# Fitting a nanobody to a helix and strand of a DUF4286 protein

A phenylalanine on one of the target's helices sits at the centre of this binding site, ringed by nanobody side chains. Nearby, the nanobody's CDR3 loop pairs with a target strand, backbone to backbone. The target is a DUF4286 family protein from Flavobacteriales, possibly a single domain of it.

Target sequence: MAILSITFHTEEHKINDWNSFLEEELLEIIKNFSRKYIISEVESEMLSEGKNTNVLLFFDNQSDRIYFLENELPHISNKIFDKFSESVLIFNTFLNKIESNI

Starting nanobody: QVQLVESGGGLVQAGGSLRLSCAASRRSSSLIAMAWFRQAPGKEREFVAKIESTGDTATYGDSVKGRFTISRDKGKNTVYLQMDSLKPEDTAVYYCAALAEERRGYIGRYEHYWGQGTQVTVSS

The predicted pose of the binder on its target:
Amino acid sequence: MAILSITFHTEEHKINDWNSFLEEELLEIIKNFSRKYIISEVESEMLSEGKNTNVLLFFDNQSDRIYFLENELPHISNKIFDKFSESVLIFNTFLNKIESNI
Amino acid sequence: QVQLVESGGGLVQAGGSLRLSCAASRRSSSLIAMAWFRQAPGKEREFVAKIESTGDTATYGDSVKGRFTISRDKGKNTVYLQMDSLKPEDTAVYYCAALAEERRGYIGRYEHYWGQGTQVTVSS
Repeated sequence: MAILSITFHTEEHKINDWNSFLEEELLEIIKNFSRKYIISEVESEMLSEGKNTNVLLFFDNQSDRIYFLENELPHISNKIFDKFSESVLIFNTFLNKIESNI
Repeated sequence: QVQLVESGGGLVQAGGSLRLSCAASRRSSSLIAMAWFRQAPGKEREFVAKIESTGDTATYGDSVKGRFTISRDKGKNTVYLQMDSLKPEDTAVYYCAALAEERRGYIGRYEHYWGQGTQVTVSS
């Protein structure tokens, strides 16, 4: 099982707008991929301004993850660019499952 | 890195037209989109128009729909903003912007690149 971890870092002054975008647009987009997902708010002891939102997307294989990265994630990033420009930053990394009981 | 070079700003009377140009260079980035933003004195930066790198999909801000047209010269990584029916409220510094993916192995991020801006002044 291949996993894509996507983190959205939102500047402090845009947190309310980001929460609305997440609830009204992004969640619907993620649901329409018909994949298992976990959406989480990130907690951190190293306090800084802003908010981190994480999305884990689960894929049957690495090829499907690459396809998503190249063909679907850019559309999400375009929507965010239009509304937030630099106020929301997007990071991603690859994870491969070792073990889970879920 | 993406470098952006803008041109075409100036002074124009209301009802007139201008065409802005932005040339992009690429080095180690995957270009996702190019866009125009504007900022008037004392106001936040406002989205104007965007064109995606894969295809001709264009998106416009509500205040410019029907008056502005974004286009791309695919061979030169150059985008244009044709501004017609200009109004005094279009007066601003216009910035070319690019969204690109920077990837180092299995870690990626979307980076924003900006030009220095070009002044557009619309007199009544």

The structures here are predictions, and every binding outcome is inferred from them rather than measured. Numbering runs sequentially along each chain, not by an antibody scheme. Each mutant is built on and compared with the parent, the best design so far, and all mutations are in the nanobody.

## CDR3 along the target strand

What does E101Y do in CDR3?

Result: The modelled interaction gets much stronger, and this mutant becomes the parent. Glu101 only grazes the target's Leu69, whereas tyrosine rests against it and hydrogen-bonds to the target's Asn92, a bond the binder's Arg103 gives up. A ring with a polar tip plausibly suits this mixed surface better than a carboxylate.

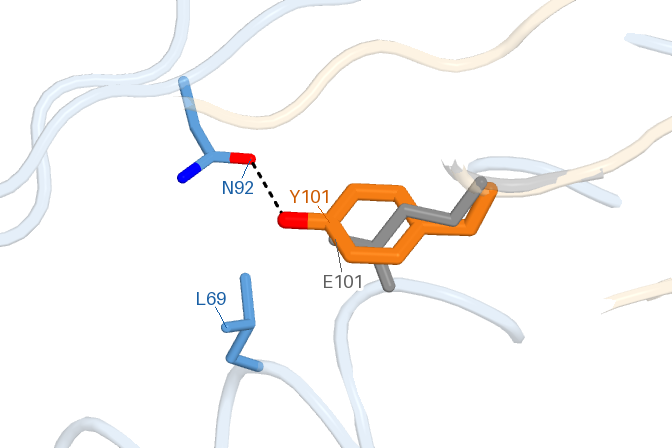
E101Y beside target Leu69 and Asn92, with the old side chain gray, the new one orange and target residues blue. Each close-up shows one of several predicted models, with close polar atoms joined by dashes; the text goes by what most predictions agree on, which may be fewer bonds.

How does Y110R fare further along the loop?

Result: It underperforms badly in silico. Tyr110 lies against the target's Leu73, Ser77 and Ile90 and pairs with the Ile90 backbone. With arginine, no reliable binding arrangement emerges, perhaps because this largely hydrophobic spot accommodates a charge poorly.

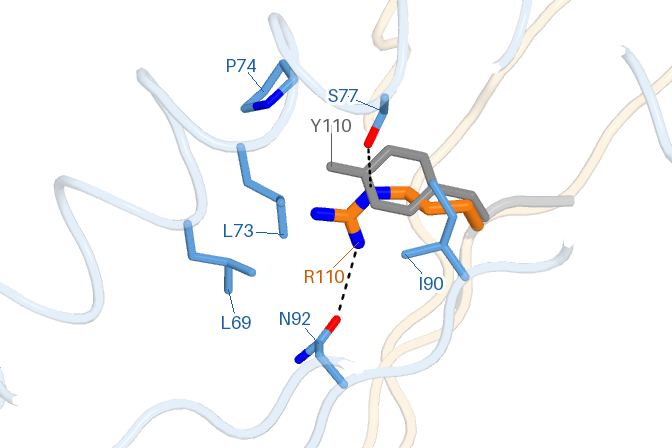
Y110R with target Leu73, Ser77, Ile90 and their neighbours.

## The rim of the interface

What happens with I32V in CDR1 and I107E in CDR3?

Result: The pair outperforms the parent in silico, and both mutations are carried forward. Ile32 leans on the target's Pro74, which the shorter valine only brushes. Position 107 stays at the fringe of target Asn92 and Thr93, and the binder's Tyr101 eases off Leu69. These contacts do not explain the gain, and neither mutation can be credited alone.

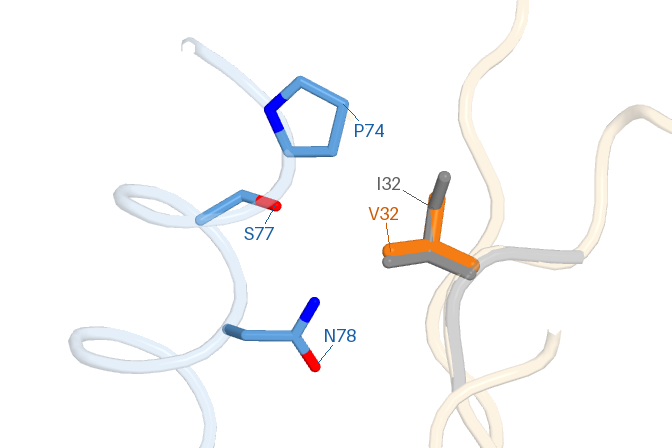
I32V near target Pro74, Ser77 and Asn78.

And E52Y in CDR2, combined with E107K?

Result: The modelled interaction gets far weaker, with no dependable pose. In the parent, Glu52 touches the target's Asn78, while Glu107 hardly reaches the strand. Added bulk, the loss of negative charge or both could be responsible.

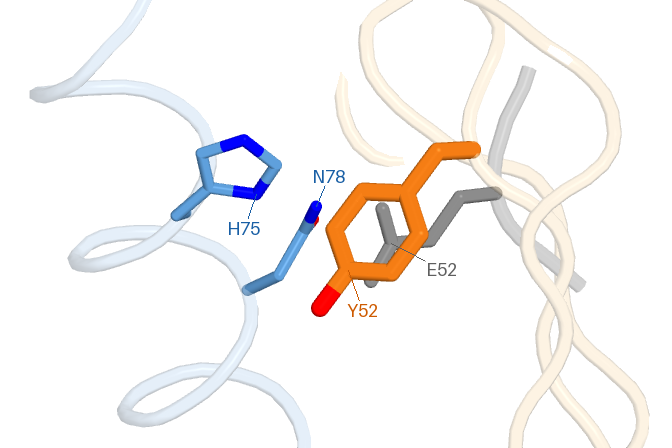
E52Y near target His75 and Asn78.

## The helix face and the neighbouring strand

What comes of L99S, beside the target's central Phe81?

Result: This mutant underperforms in silico. Leu99 in CDR3 spans the target's Ser77 and Phe81, but serine reaches only Phe81. The hydrogen bond to the target's Asn78 side chain also passes from the binder's Lys50 to Glu52. A small polar residue probably fills this space less well.

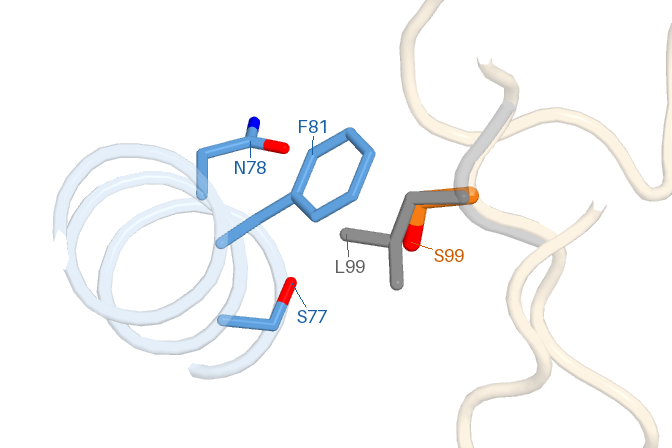
L99S with target Ser77, Asn78 and Phe81.

How do L99A and Y106W work together?

Result: The modelled interaction weakens sharply. Alanine also loses the target's Ser77, and the binder's His112 lets go of target Ser85. Tryptophan keeps the tyrosine's backbone bonds to target Thr93 and Phe94, and its contact with Phe94. The visible change points toward position 99, though tryptophan may contribute.

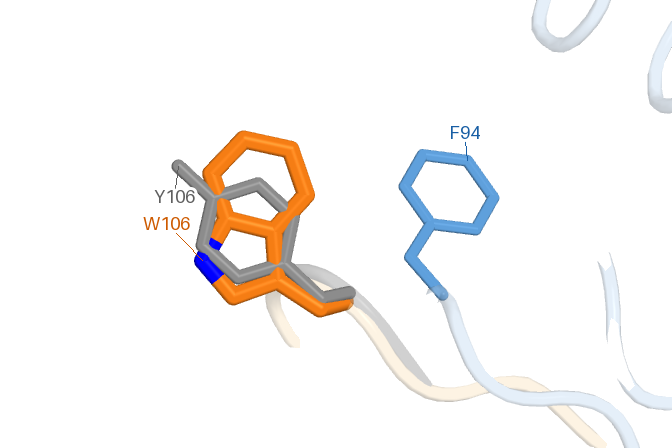
Y106W beside target Phe94.

What about E52N with Y110F?

Result: Together they underperform by a wide margin in silico. Asn52 all but loses the target's Asn78. Phe110 keeps the tyrosine's contacts and adds Pro74, so little seems amiss there. Still, a charge and a hydroxyl disappear together, and either could matter.

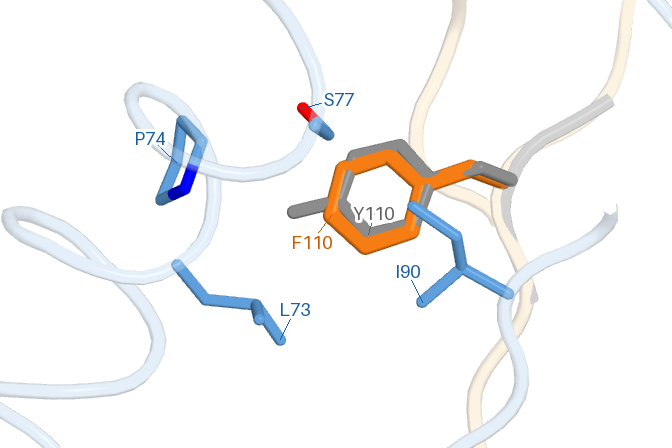
Y110F among target Leu73, Pro74, Ser77 and Ile90.

What does an aromatic ring do at position 99, in L99F?

Result: The modelled interaction is much weaker. Phenylalanine touches the target's Ser77 and Phe81 just as leucine does, but in the framework Phe47 loses target Asp82 and Trp114 loses target Ser85. The larger ring may prop the surfaces apart.

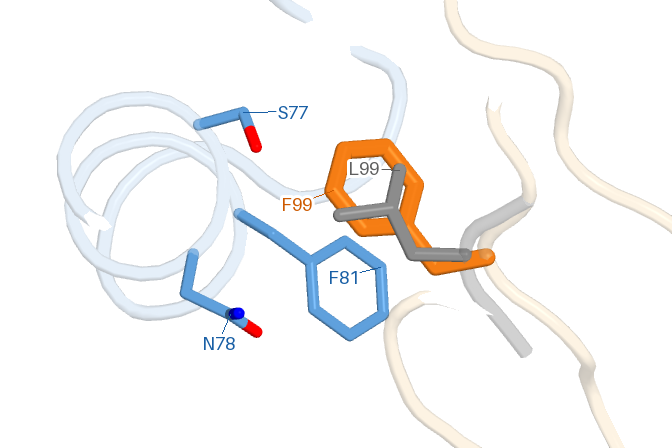
L99F with target Ser77, Asn78 and Phe81.

What follows when Y106G removes a side chain?

Result: The modelled interaction gets stronger, and this mutant is the new parent. Glycine gives up the packing against the target's Phe94 and the hydrogen bond to Thr93, yet keeps the backbone pairing with Phe94. The ring is evidently dispensable. Glycine may let the loop settle more easily along the strand, though the contacts alone do not show why it helps.

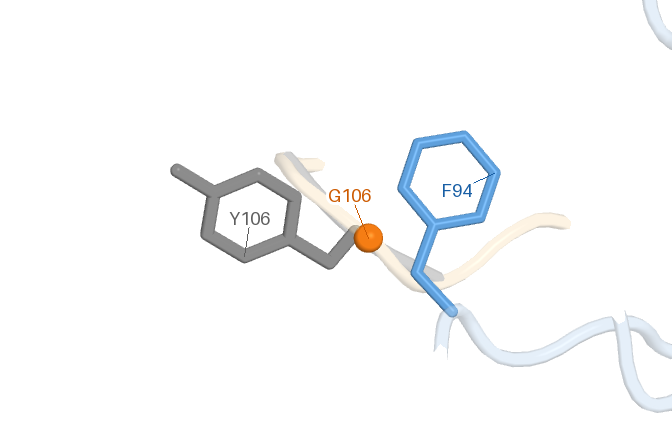
Y106G beside target Phe94.

## CDR2 at the helix, CDR3 at the strand

How does Y110F fare alongside E52P?

Result: The mutant falls far short of the parent in silico. Phe110 reproduces the tyrosine's contacts, while Pro52 keeps only a glancing touch on the target's Asn78. Proline may also strain CDR2, but the two effects cannot be separated.

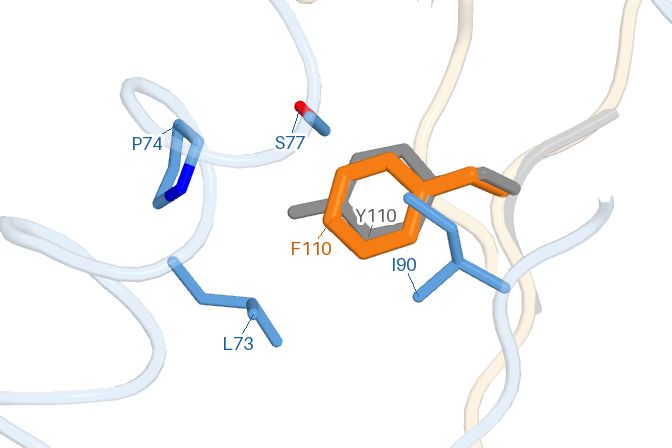
Y110F with target Leu73, Pro74, Ser77 and Ile90.

What do Y101E and G108P do to the CDR3 loop?

Result: The modelled interaction becomes far weaker, and the nanobody docks differently. In the parent, Tyr101 and the Gly108 backbone both hydrogen-bond to the target's Asn92. Glu101 finds no lasting partner, and the Pro108 backbone bonds to target Asn78 instead. Proline has no backbone NH to donate, which could disrupt strand pairing, and reverting position 101 undoes an earlier gain.

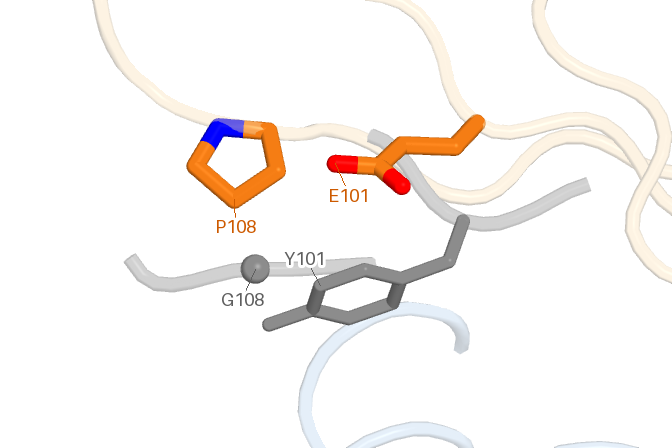
G108P and Y101E, with the old binder laid onto the new pose and no target residue close enough to draw.

What is the effect of G106S plus Y110I?

Result: This pair underperforms heavily in silico. Ser106 restores the Thr93 bond and Phe94 packing on the target that glycine lacks. Ile110 holds on to target Ser77 and Ile90 but misses Leu73, which the binder's Tyr101 now touches. Isoleucine may be too short for this spot, and losing glycine may add to the cost.

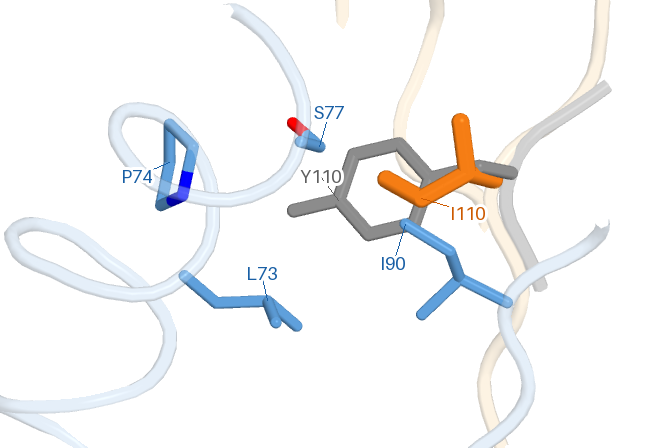
Y110I among target Leu73, Pro74, Ser77 and Ile90.

## Around the target's Phe81

How does T59W in CDR2 combine with L99I?

Result: The modelled interaction weakens greatly. Thr59 skims the target's Asp82, and tryptophan makes no stable contact. Ile99 keeps target Phe81 but loses Ser77, while the binder's Ala35 slips off Phe81 and its grip on Asn78 loosens. Isoleucine branches closer to the backbone than leucine and may fit differently, although tryptophan's share is unknown.

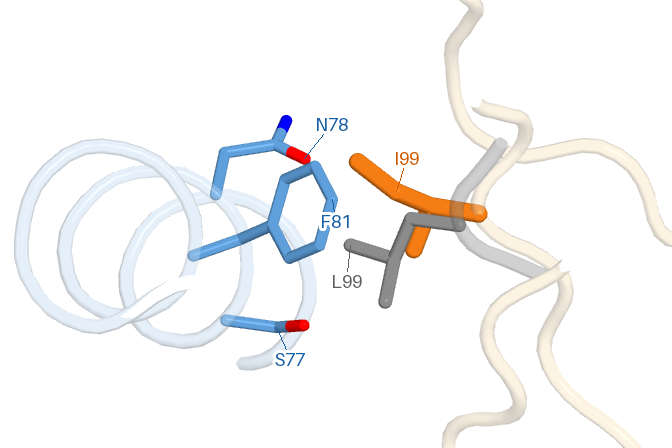
L99I with target Ser77, Asn78 and Phe81.

What if A33L in CDR1 accompanies Y110F?

Result: The mutant underperforms in silico. Leu33 presses against the target's Asn78 and Phe81, which alanine scarcely reaches, and Phe110 adds Pro74. However, the binder's Ala97 loses Phe81, Phe47 loses Asp82, and the salt bridge from Glu44 to target Lys14 breaks. New contacts here may come at the expense of the overall fit.

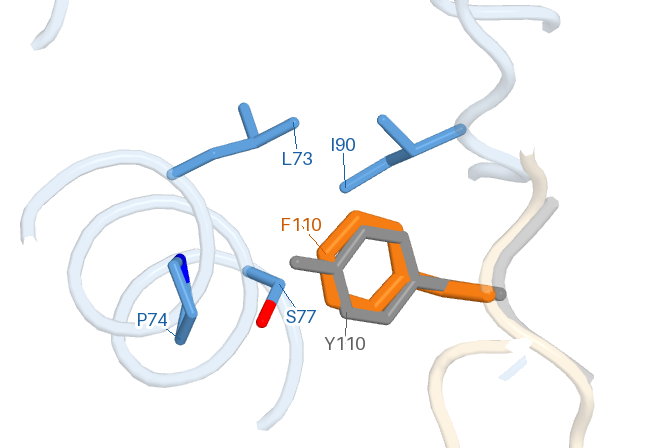
Y110F beside target Leu73, Pro74, Ser77 and Ile90.

What happens with E52D and L99R?

Result: A much weaker modelled interaction follows. Asp52 keeps the charge but hardly reaches the target's Asn78. Arg99 still touches target Ser77 and Phe81, yet framework contacts with Lys14, Asp82 and Ser85 vanish. A long, charged side chain beside Phe81 is a plausible cause, as is the shortened acid.

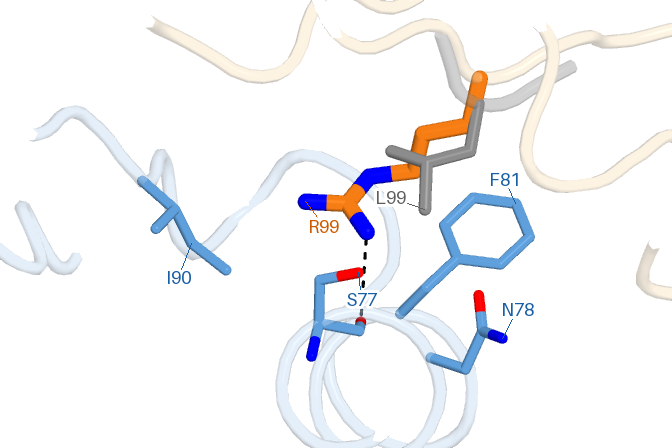
L99R with target Ser77, Asn78, Phe81 and Ile90.

How does L99H compare?

Result: The modelled interaction is weaker. Histidine retains the target's Ser77 and Phe81, while the Asn78 side-chain bond again shifts from the binder's Lys50 to Glu52. A flat, polar ring seems a poorer match than leucine, even when it touches the same residues.

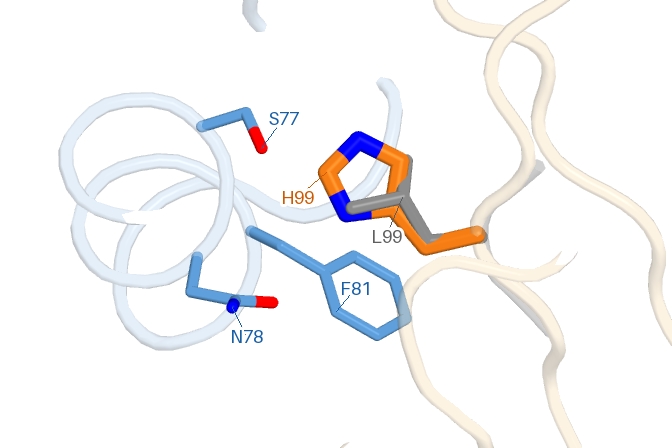
L99H with target Ser77, Asn78 and Phe81.

## The assembled interface

The best design overall carries I32V, E101Y, Y106G and I107E. It far outperforms the starting nanobody in silico, and its interface is predicted with confidence.

Final nanobody: QVQLVESGGGLVQAGGSLRLSCAASRRSSSLVAMAWFRQAPGKEREFVAKIESTGDTATYGDSVKGRFTISRDKGKNTVYLQMDSLKPEDTAVYYCAALAYERRGGEGRYEHYWGQGTQVTVSS

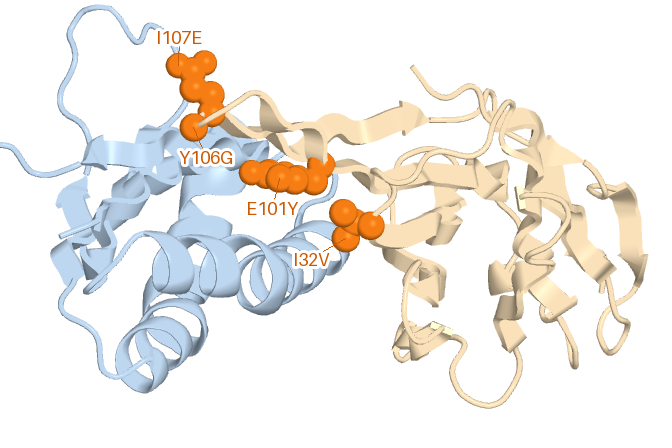
The whole final complex, with the target pale blue, the binder pale orange and side chains that differ from the start as orange spheres.

## What this target wants

Around the target's Phe81, the predictions favor a close hydrophobic fit from the binder's Ala35, Phe37, Ala97 and Leu99, joined by His112. Leucine is preferred at 99: serine, phenylalanine and histidine each underperform alone, and alanine, isoleucine and arginine underperform in pairs.

Along the strand, they favor CDR3 backbone pairing from Gly106, Gly108 and Tyr110 to the target's Phe94, Asn92 and Ile90. Position 101 suits a tyrosine that can hydrogen-bond to Asn92, and 106 does best with no side chain. Tyrosine is also the choice at 110, against target Leu73, Ser77 and Ile90. No mutant replacing it keeps up, although only arginine is tested alone.

The polar contacts come from the binder's Lys50, at target Asn78 and Asp82, and from the salt bridges of Glu44 to Lys14 and Arg45 to Glu86. These persist in the final model but are never mutated. Glu52 looks worth keeping, though its replacements all come with another mutation.

The predictions argue against extra bulk or polarity at 99, arginine at 110 and, more tentatively, proline at 108. They also caution against adding contacts for their own sake, since a design that touches more of this target is not necessarily predicted to bind it better.